Researcher: The target is antibiotic biosynthesis monooxygenase from Rhodobacterales: MIVRIWQGWTTHENADAYEHLLTTKIIPAILAKEIPGLLDVEVFRRETEDETEFMTKYSFDKMDSVKLMAGGDPEKSFVPEEAQRVLKRFETFARHFEKKY

The starting nanobody, numbered sequentially, is: QVQLVESGGGLVQPGGSLRLSCAASGSSPSLNLMGWYRQAPGKQRELVAHITRRGLKFYADSVKGRFTISRDNAKNTVYLQMNSLKPEDTAVYYCNEYTVDDGVLFMPNLDIYVSWGQGTQVTVSS

The predicted pose of the binder on its target:
Amino acid sequence: MIVRIWQGWTTHENADAYEHLLTTKIIPAILAKEIPGLLDVEVFRRETEDETEFMTKYSFDKMDSVKLMAGGDPEKSFVPEEAQRVLKRFETFARHFEKKY
Amino acid sequence: QVQLVESGGGLVQPGGSLRLSCAASGSSPSLNLMGWYRQAPGKQRELVAHITRRGLKFYADSVKGRFTISRDNAKNTVYLQMNSLKPEDTAVYYCNEYTVDDGVLFMPNLDIYVSWGQGTQVTVSS
């Protein structure tokens, strides 16, 4: 099992808007594709002193399945323009981990 | 082209239960992702729950542990079991269906198409 991790940060004021966009548009679009080998999608949120941090976690059966979603360069992230308008900063890469336990 | 018809709404006392149904008919869409939204008077429509064809589920925090989404793919029907109902659950509940353009990579192509039902009223009142 492979997990794909990506992180983005908002101002505290934009946090709810980004969460709404993520849960009602971005993630639904991904889920509606029915990507073979995509097993789960999870979103995590925490407040820090200056920012709200978001982490997305995609669970896949194998790396080939990641490439169906991410294309030939699976480590590159693609952040929609609408999301960029509410994010303060974000990772341009996603990291992949093999689940060991 | 897809028609979504909700049923099962009504008036119920706090702590009661209702089961909503949404049947899809018409052209045979993918029905990859189906969901429930609700809208109270004067508020924006909000996501309640959604479920993929393979059974991956999401719930809004306000309904976790009280509501259960399920689907019967043979009947093209999605259900929302609502338990422990509260007055703040009073709203029009809408079923929807998301469809995406097949063959498009995840990013930057997040084109989705959404079909909505006409809604069913749920009123939770003493």

Modeller: All structures and binding outcomes here are computed predictions, not measurements.

Researcher: Is Arg54→Phe/Leu56→Phe/Tyr98→Phe predicted to bind more strongly or weakly than the starting design?

Modeller: Far more weakly, with no reliable pose. In CDR2, Arg54 gives up a salt bridge to target Glu34, and Leu56 its fit against target Leu39. In CDR3, position 98 loses the hydroxyl that bonds to target Thr24's backbone. Any of these could matter.

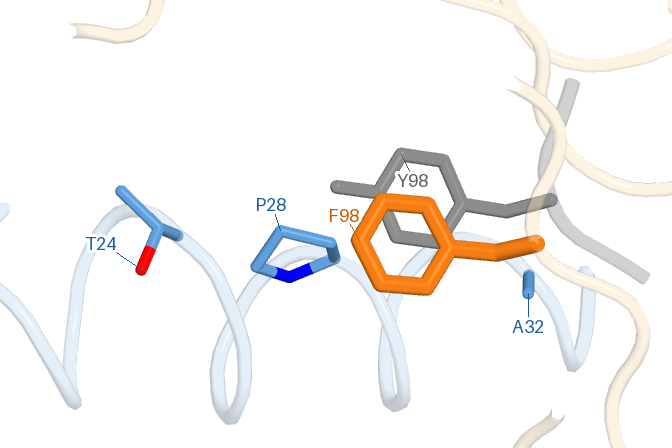
Tyr98→Phe beside target Thr24, Pro28 and Ala32, with the old side chain gray, the new orange and target residues blue. In every panel, a dashed line is a polar contact in that particular model; only those that persist from model to model count as bonds in the text.

Researcher: Does Phe106→Ser make a tighter or looser binder in the predictions?

Modeller: Tighter, so it becomes the working design. Phenylalanine rests on target Met69, whereas serine's backbone hydrogen-bonds to target Lys33, and neighbouring Met107 now pairs backbones with that Met69. Removing the ring may let CDR3 settle closer.

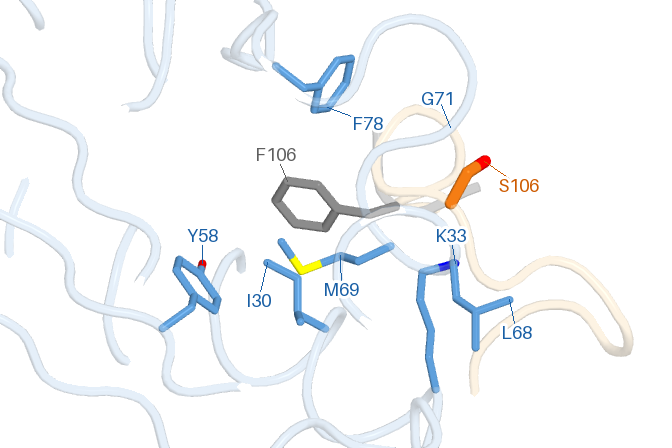
Phe106→Ser near target Lys33, Met69 and Phe78.

Researcher: If built, would Tyr98→Glu/Leu110→Pro be expected to beat the working design?

Modeller: Probably not; it falls far short, without a credible pose. Glutamate puts charge where tyrosine covers target Pro28. Proline restricts CDR3's backbone where leucine meets target Ala29, Phe78 and Pro80. Either could be responsible.

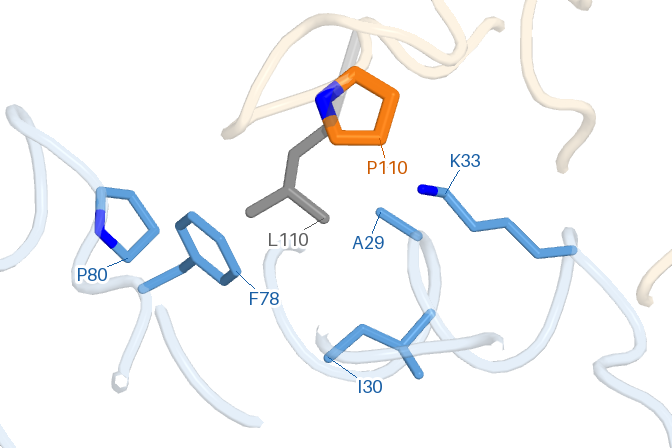
Leu110→Pro near target Ala29, Phe78 and Pro80.

Researcher: Is Leu105→Ala a predicted help, hindrance or neither?

Modeller: A hindrance. This CDR3 leucine lies against target Lys33, which alanine hardly reaches, so the lost nonpolar contact is a likely cause.

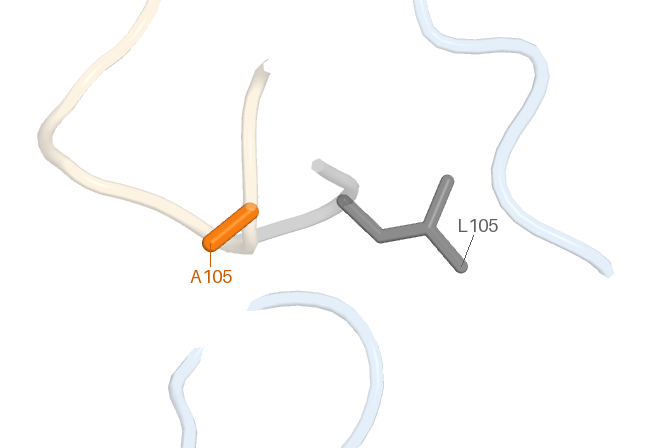
Leu105→Ala, with the old binder laid onto the new pose and no target residue close enough to draw.

Researcher: Is Tyr98→Arg/Leu110→His modelled as stronger or weaker?

Modeller: Neither, about on par, so we keep the working design. Arginine, long and able to donate hydrogen bonds, reproduces tyrosine's contacts with target Thr24's backbone and Pro28. Histidine makes no lasting contact, suggesting Leu110's packing is dispensable here.

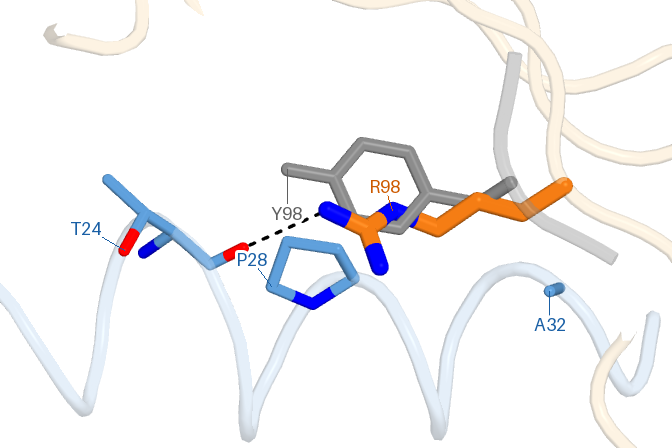
Tyr98→Arg beside target Thr24, Pro28 and Ala32.

Researcher: Is Tyr98→Asp predicted to be tighter or looser?

Modeller: Much looser, and no dependable pose emerges. Aspartate is short and normally cannot donate a hydrogen bond, so it probably neither engages target Thr24's backbone nor covers Pro28 as tyrosine and arginine do.

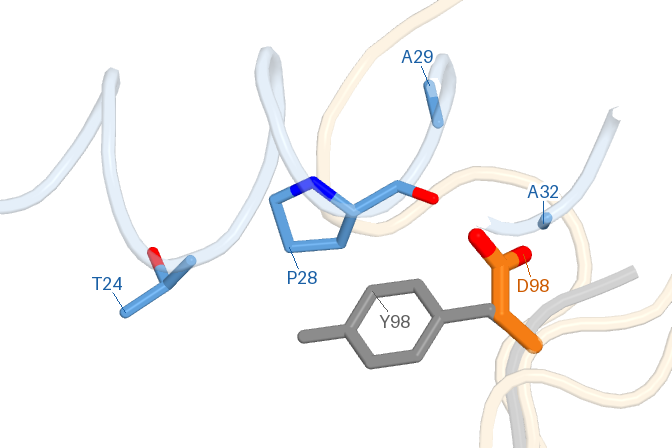
Tyr98→Asp laid onto the earlier pose, near target Thr24, Pro28 and Ala29.

Researcher: Would you expect Thr52→Tyr/Leu105→Tyr to outperform the working design?

Modeller: No, it does far worse and finds no convincing pose. CDR2's Thr52 sits against target Leu31, and Leu105 against target Lys33. A bulky ring might crowd either site.

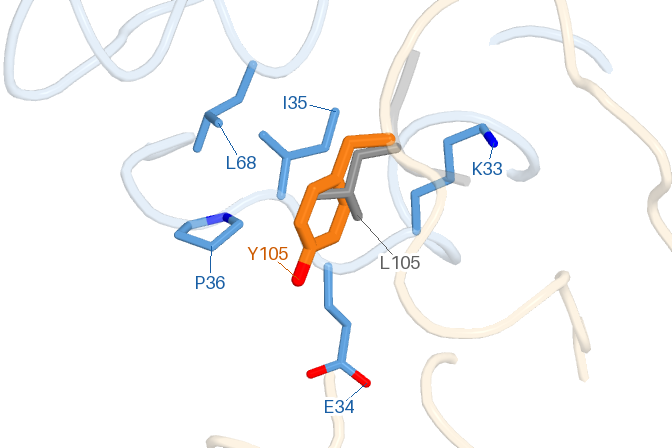
Leu105→Tyr near target Lys33, Ile35 and Pro36.

Researcher: What is the computed verdict on Arg54→Leu/Tyr98→Asn?

Modeller: A large hindrance. Leucine cannot form the salt bridge and only grazes target Glu34. Asparagine loses the bond to target Thr24 and just brushes Pro28 and Ala32. The binder's Asn32 also lets go of target Ala32 and Glu34. I cannot apportion the damage.

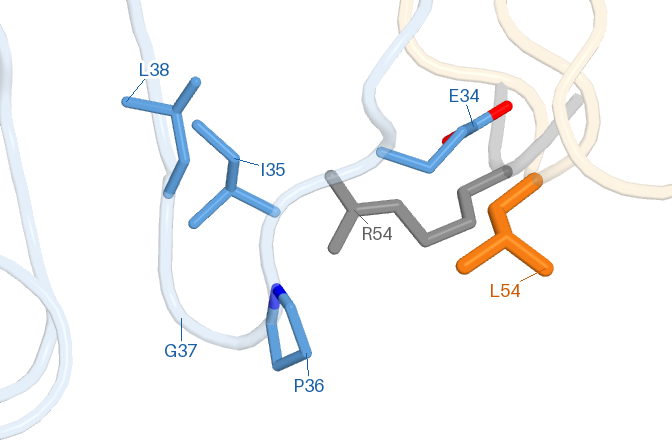
Arg54→Leu beside target Glu34, Pro36 and Leu38.

Researcher: Is Leu33→Met a stronger or weaker binder in the model?

Modeller: Far weaker. This CDR1 residue still touches target Pro28, Leu31 and Ala32, so its own contacts do not explain the drop. Neighbouring Asn32 loses its hold on target Ala32 and Glu34, hinting that methionine's different shape shifts the loop.

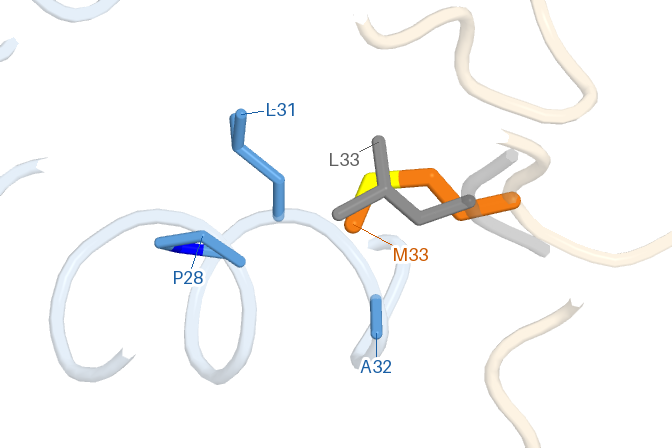
Leu33→Met against target Pro28, Leu31 and Ala32.

Researcher: Does Leu33→Trp tighten or loosen predicted binding?

Modeller: It loosens it greatly, leaving no trustworthy pose. Tryptophan is probably too large for leucine's place against the target helix. Together with methionine, it suggests that shape matters here beyond hydrophobicity.

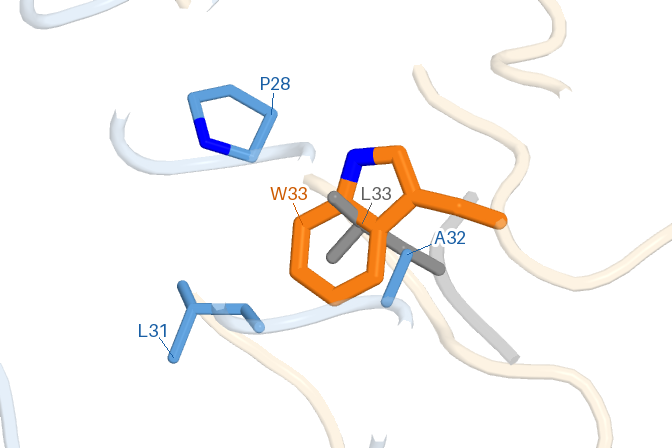
Leu33→Trp beside target Pro28, Leu31 and Ala32.

Researcher: If made, should Arg54→Tyr/Ser106→Met beat the working design?

Modeller: Probably not; it is predicted to be far worse, with no settled pose. Tyrosine removes the charge facing target Glu34. Methionine restores bulk where serine's backbone bonds to target Lys33. Both are plausible causes.

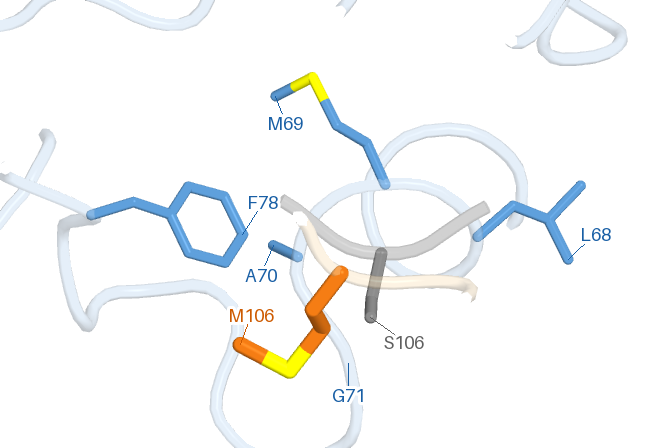
Ser106→Met near target Leu68, Met69 and Phe78.

Researcher: Does Leu33→Arg/Leu110→Glu help or hinder predicted binding?

Modeller: It hinders badly, and the pose is uncertain. Both mutations put charge against nonpolar target patches, around Pro28 and Leu31 for position 33 and around Phe78 for 110. Earlier candidates make me suspect 33, though this one cannot separate them.

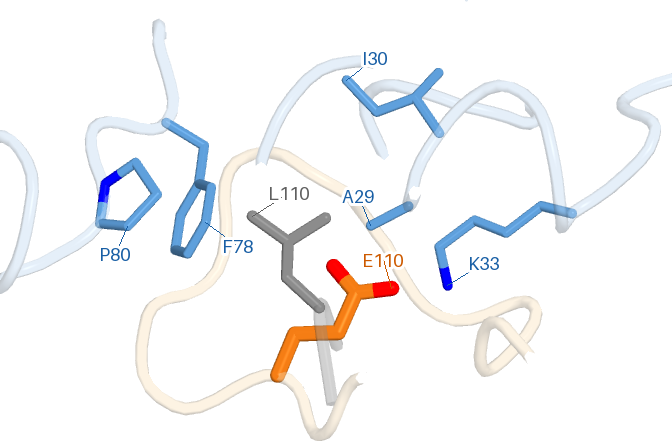
Leu110→Glu laid onto the earlier pose, near target Ala29, Phe78 and Pro80.

Researcher: Is Arg53→Gln/Val104→Ala expected to be stronger or weaker?

Modeller: Weaker. Both keep their backbone hydrogen bonds, 53 in CDR2 to target Glu34 and 104 in CDR3 to target Lys33. Binder Phe58 gains contact with target Asp40, but binder Asn32 loses target Ala32 and Glu34. The cause may be indirect.

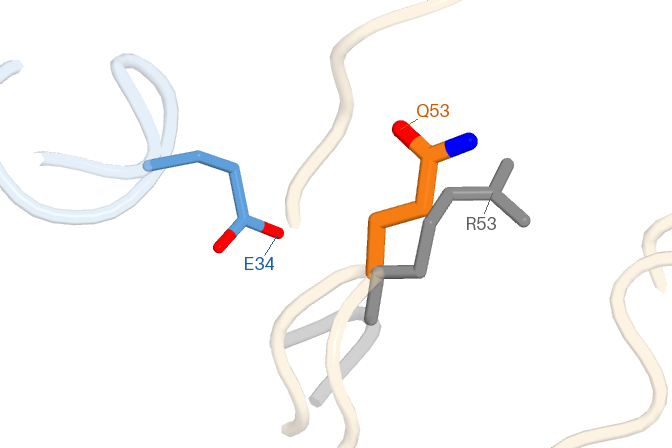
Arg53→Gln beside target Glu34.

Researcher: Is Thr52→Ser/Arg54→Ile/Ile112→Leu modelled as tighter or looser?

Modeller: Neither; it roughly matches the working design, which stays. Serine loses target Leu31, and isoleucine trades the salt bridge for a faint touch on target Leu38. CDR3's Leu112 keeps target Ala29 and exchanges Lys25 for Pro28. New packing by binder Leu56, Phe58 and Leu110 may compensate, so the salt bridge is apparently not essential.

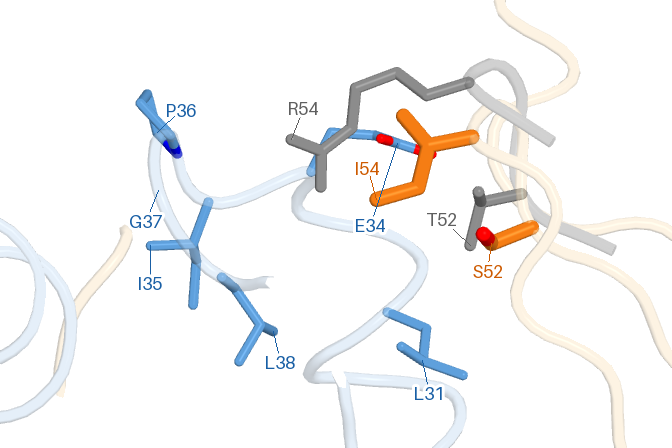
Arg54→Ile/Thr52→Ser near target Leu31, Glu34 and Leu38.

Researcher: Would Met107→Ile/Pro108→Gln/Ile112→Leu be expected to beat the working design?

Modeller: Most likely, by a wide margin, and all three mutations carry forward. Ile107 keeps methionine's contacts with target Met69 and Phe78 and adds Ile30, a nonpolar cluster suited to a branched side chain. Where proline only skims target Phe78, Gln108 lies against it and hydrogen-bonds to target Ala70's backbone. Leu112 adds target Pro28. The combination gains even though Tyr98 loses its hydrogen bond.

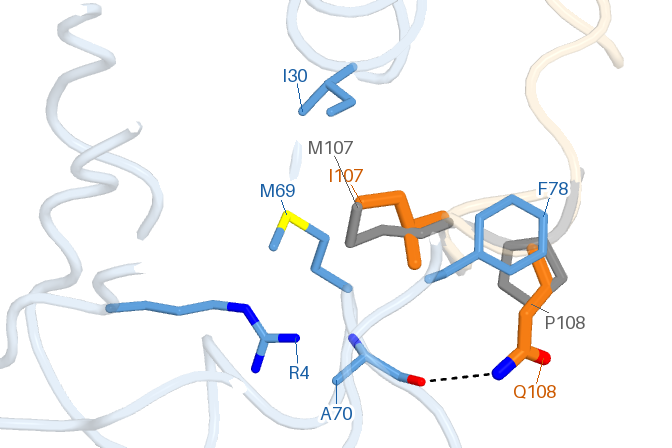
Met107→Ile/Pro108→Gln near target Ile30, Met69, Ala70 and Phe78.

Researcher: What is the predicted verdict on Ser106→Asn/Ile107→Met/Gln108→Pro?

Modeller: A hindrance. Asn106 touches target Phe78, but the bond to target Lys33 goes. Met107 loses the backbone pairing with target Met69, and Pro108 bonds through its backbone to target Glu81 in place of glutamine's link to Ala70. CDR3 appears to slip, though Asn106 prevents us from blaming the two reversions alone.

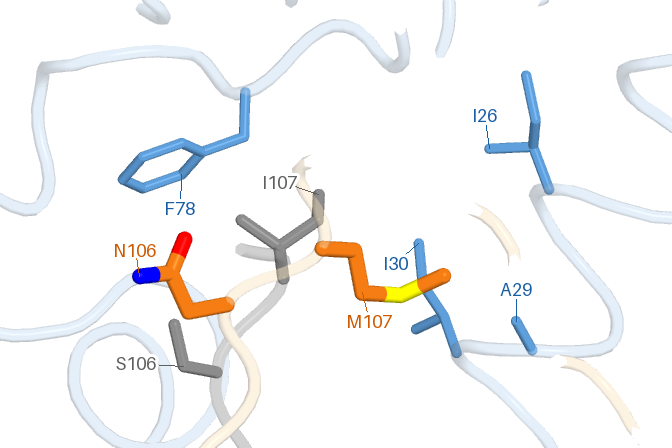
Ile107→Met/Ser106→Asn near target Ala29, Ile30 and Phe78, with the old binder laid onto the new pose.

Researcher: Is Leu31→Arg/Leu112→Val predicted to be stronger or weaker?

Modeller: Stronger, and both are kept. The binder's Leu31, in CDR1, has no stable contact, while arginine reaches the backbone of target Lys33 and Glu34, plausibly donating to carbonyls at the helix end. Valine retains only target Ala29. Binder Asn32 swaps its earlier contacts for a backbone pairing with target Ala32, and Tyr98 regains its bond to target Thr24. Neither mutation is isolated.

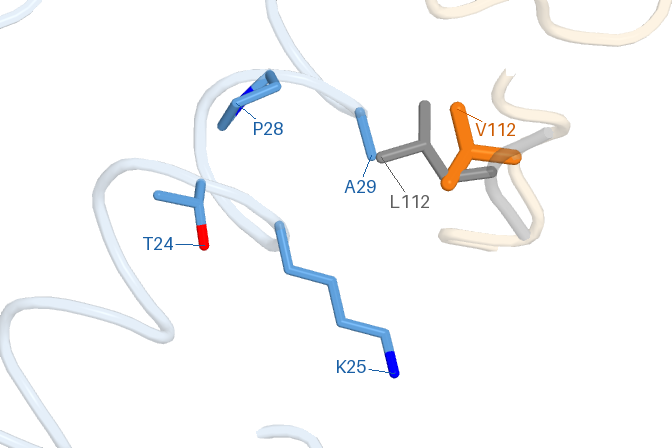
Leu112→Val near target Lys25, Pro28 and Ala29.

Researcher: Which design is best overall?

Modeller: That last candidate, carrying Leu31→Arg/Phe106→Ser/Met107→Ile/Pro108→Gln/Ile112→Val. It has a confidently modelled interface and is predicted to bind far better than the start: QVQLVESGGGLVQPGGSLRLSCAASGSSPSRNLMGWYRQAPGKQRELVAHITRRGLKFYADSVKGRFTISRDNAKNTVYLQMNSLKPEDTAVYYCNEYTVDDGVLSIQNLDVYVSWGQGTQVTVSS

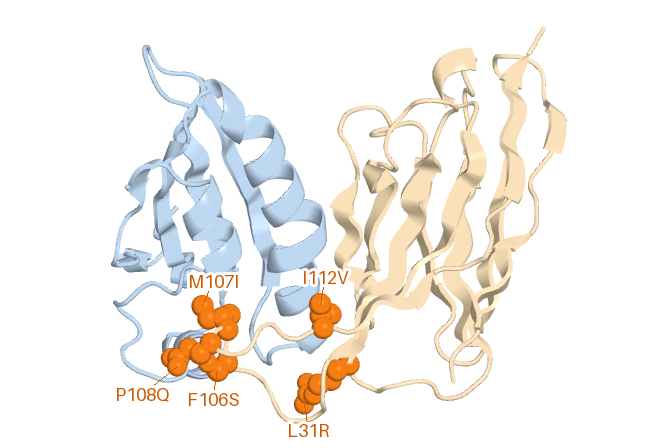
The final complex, with the target pale blue, the binder pale orange and side chains that differ from the start as orange spheres.

Researcher: What does this target want from a binder?

Modeller: The predictions favor close packing on the target helix around Pro28, Leu31 and Ala32, with hydrogen bonds to exposed backbone. On the binder, that means leucine at 33 and a long donor at 98, tyrosine or possibly arginine. Arginines at 31 and 54 suit the region around target Glu34, although 54 can be replaced in some combinations.

In CDR3, they favor leucine at 105, a small serine at 106, and isoleucine and glutamine at 107 and 108 against target Ile30, Met69, Ala70 and Phe78. Positions 110 and 112 look more tolerant. Avoid larger or reshaped side chains at 33, short or acidic ones at 98, alanine at 105 and bulk at 106.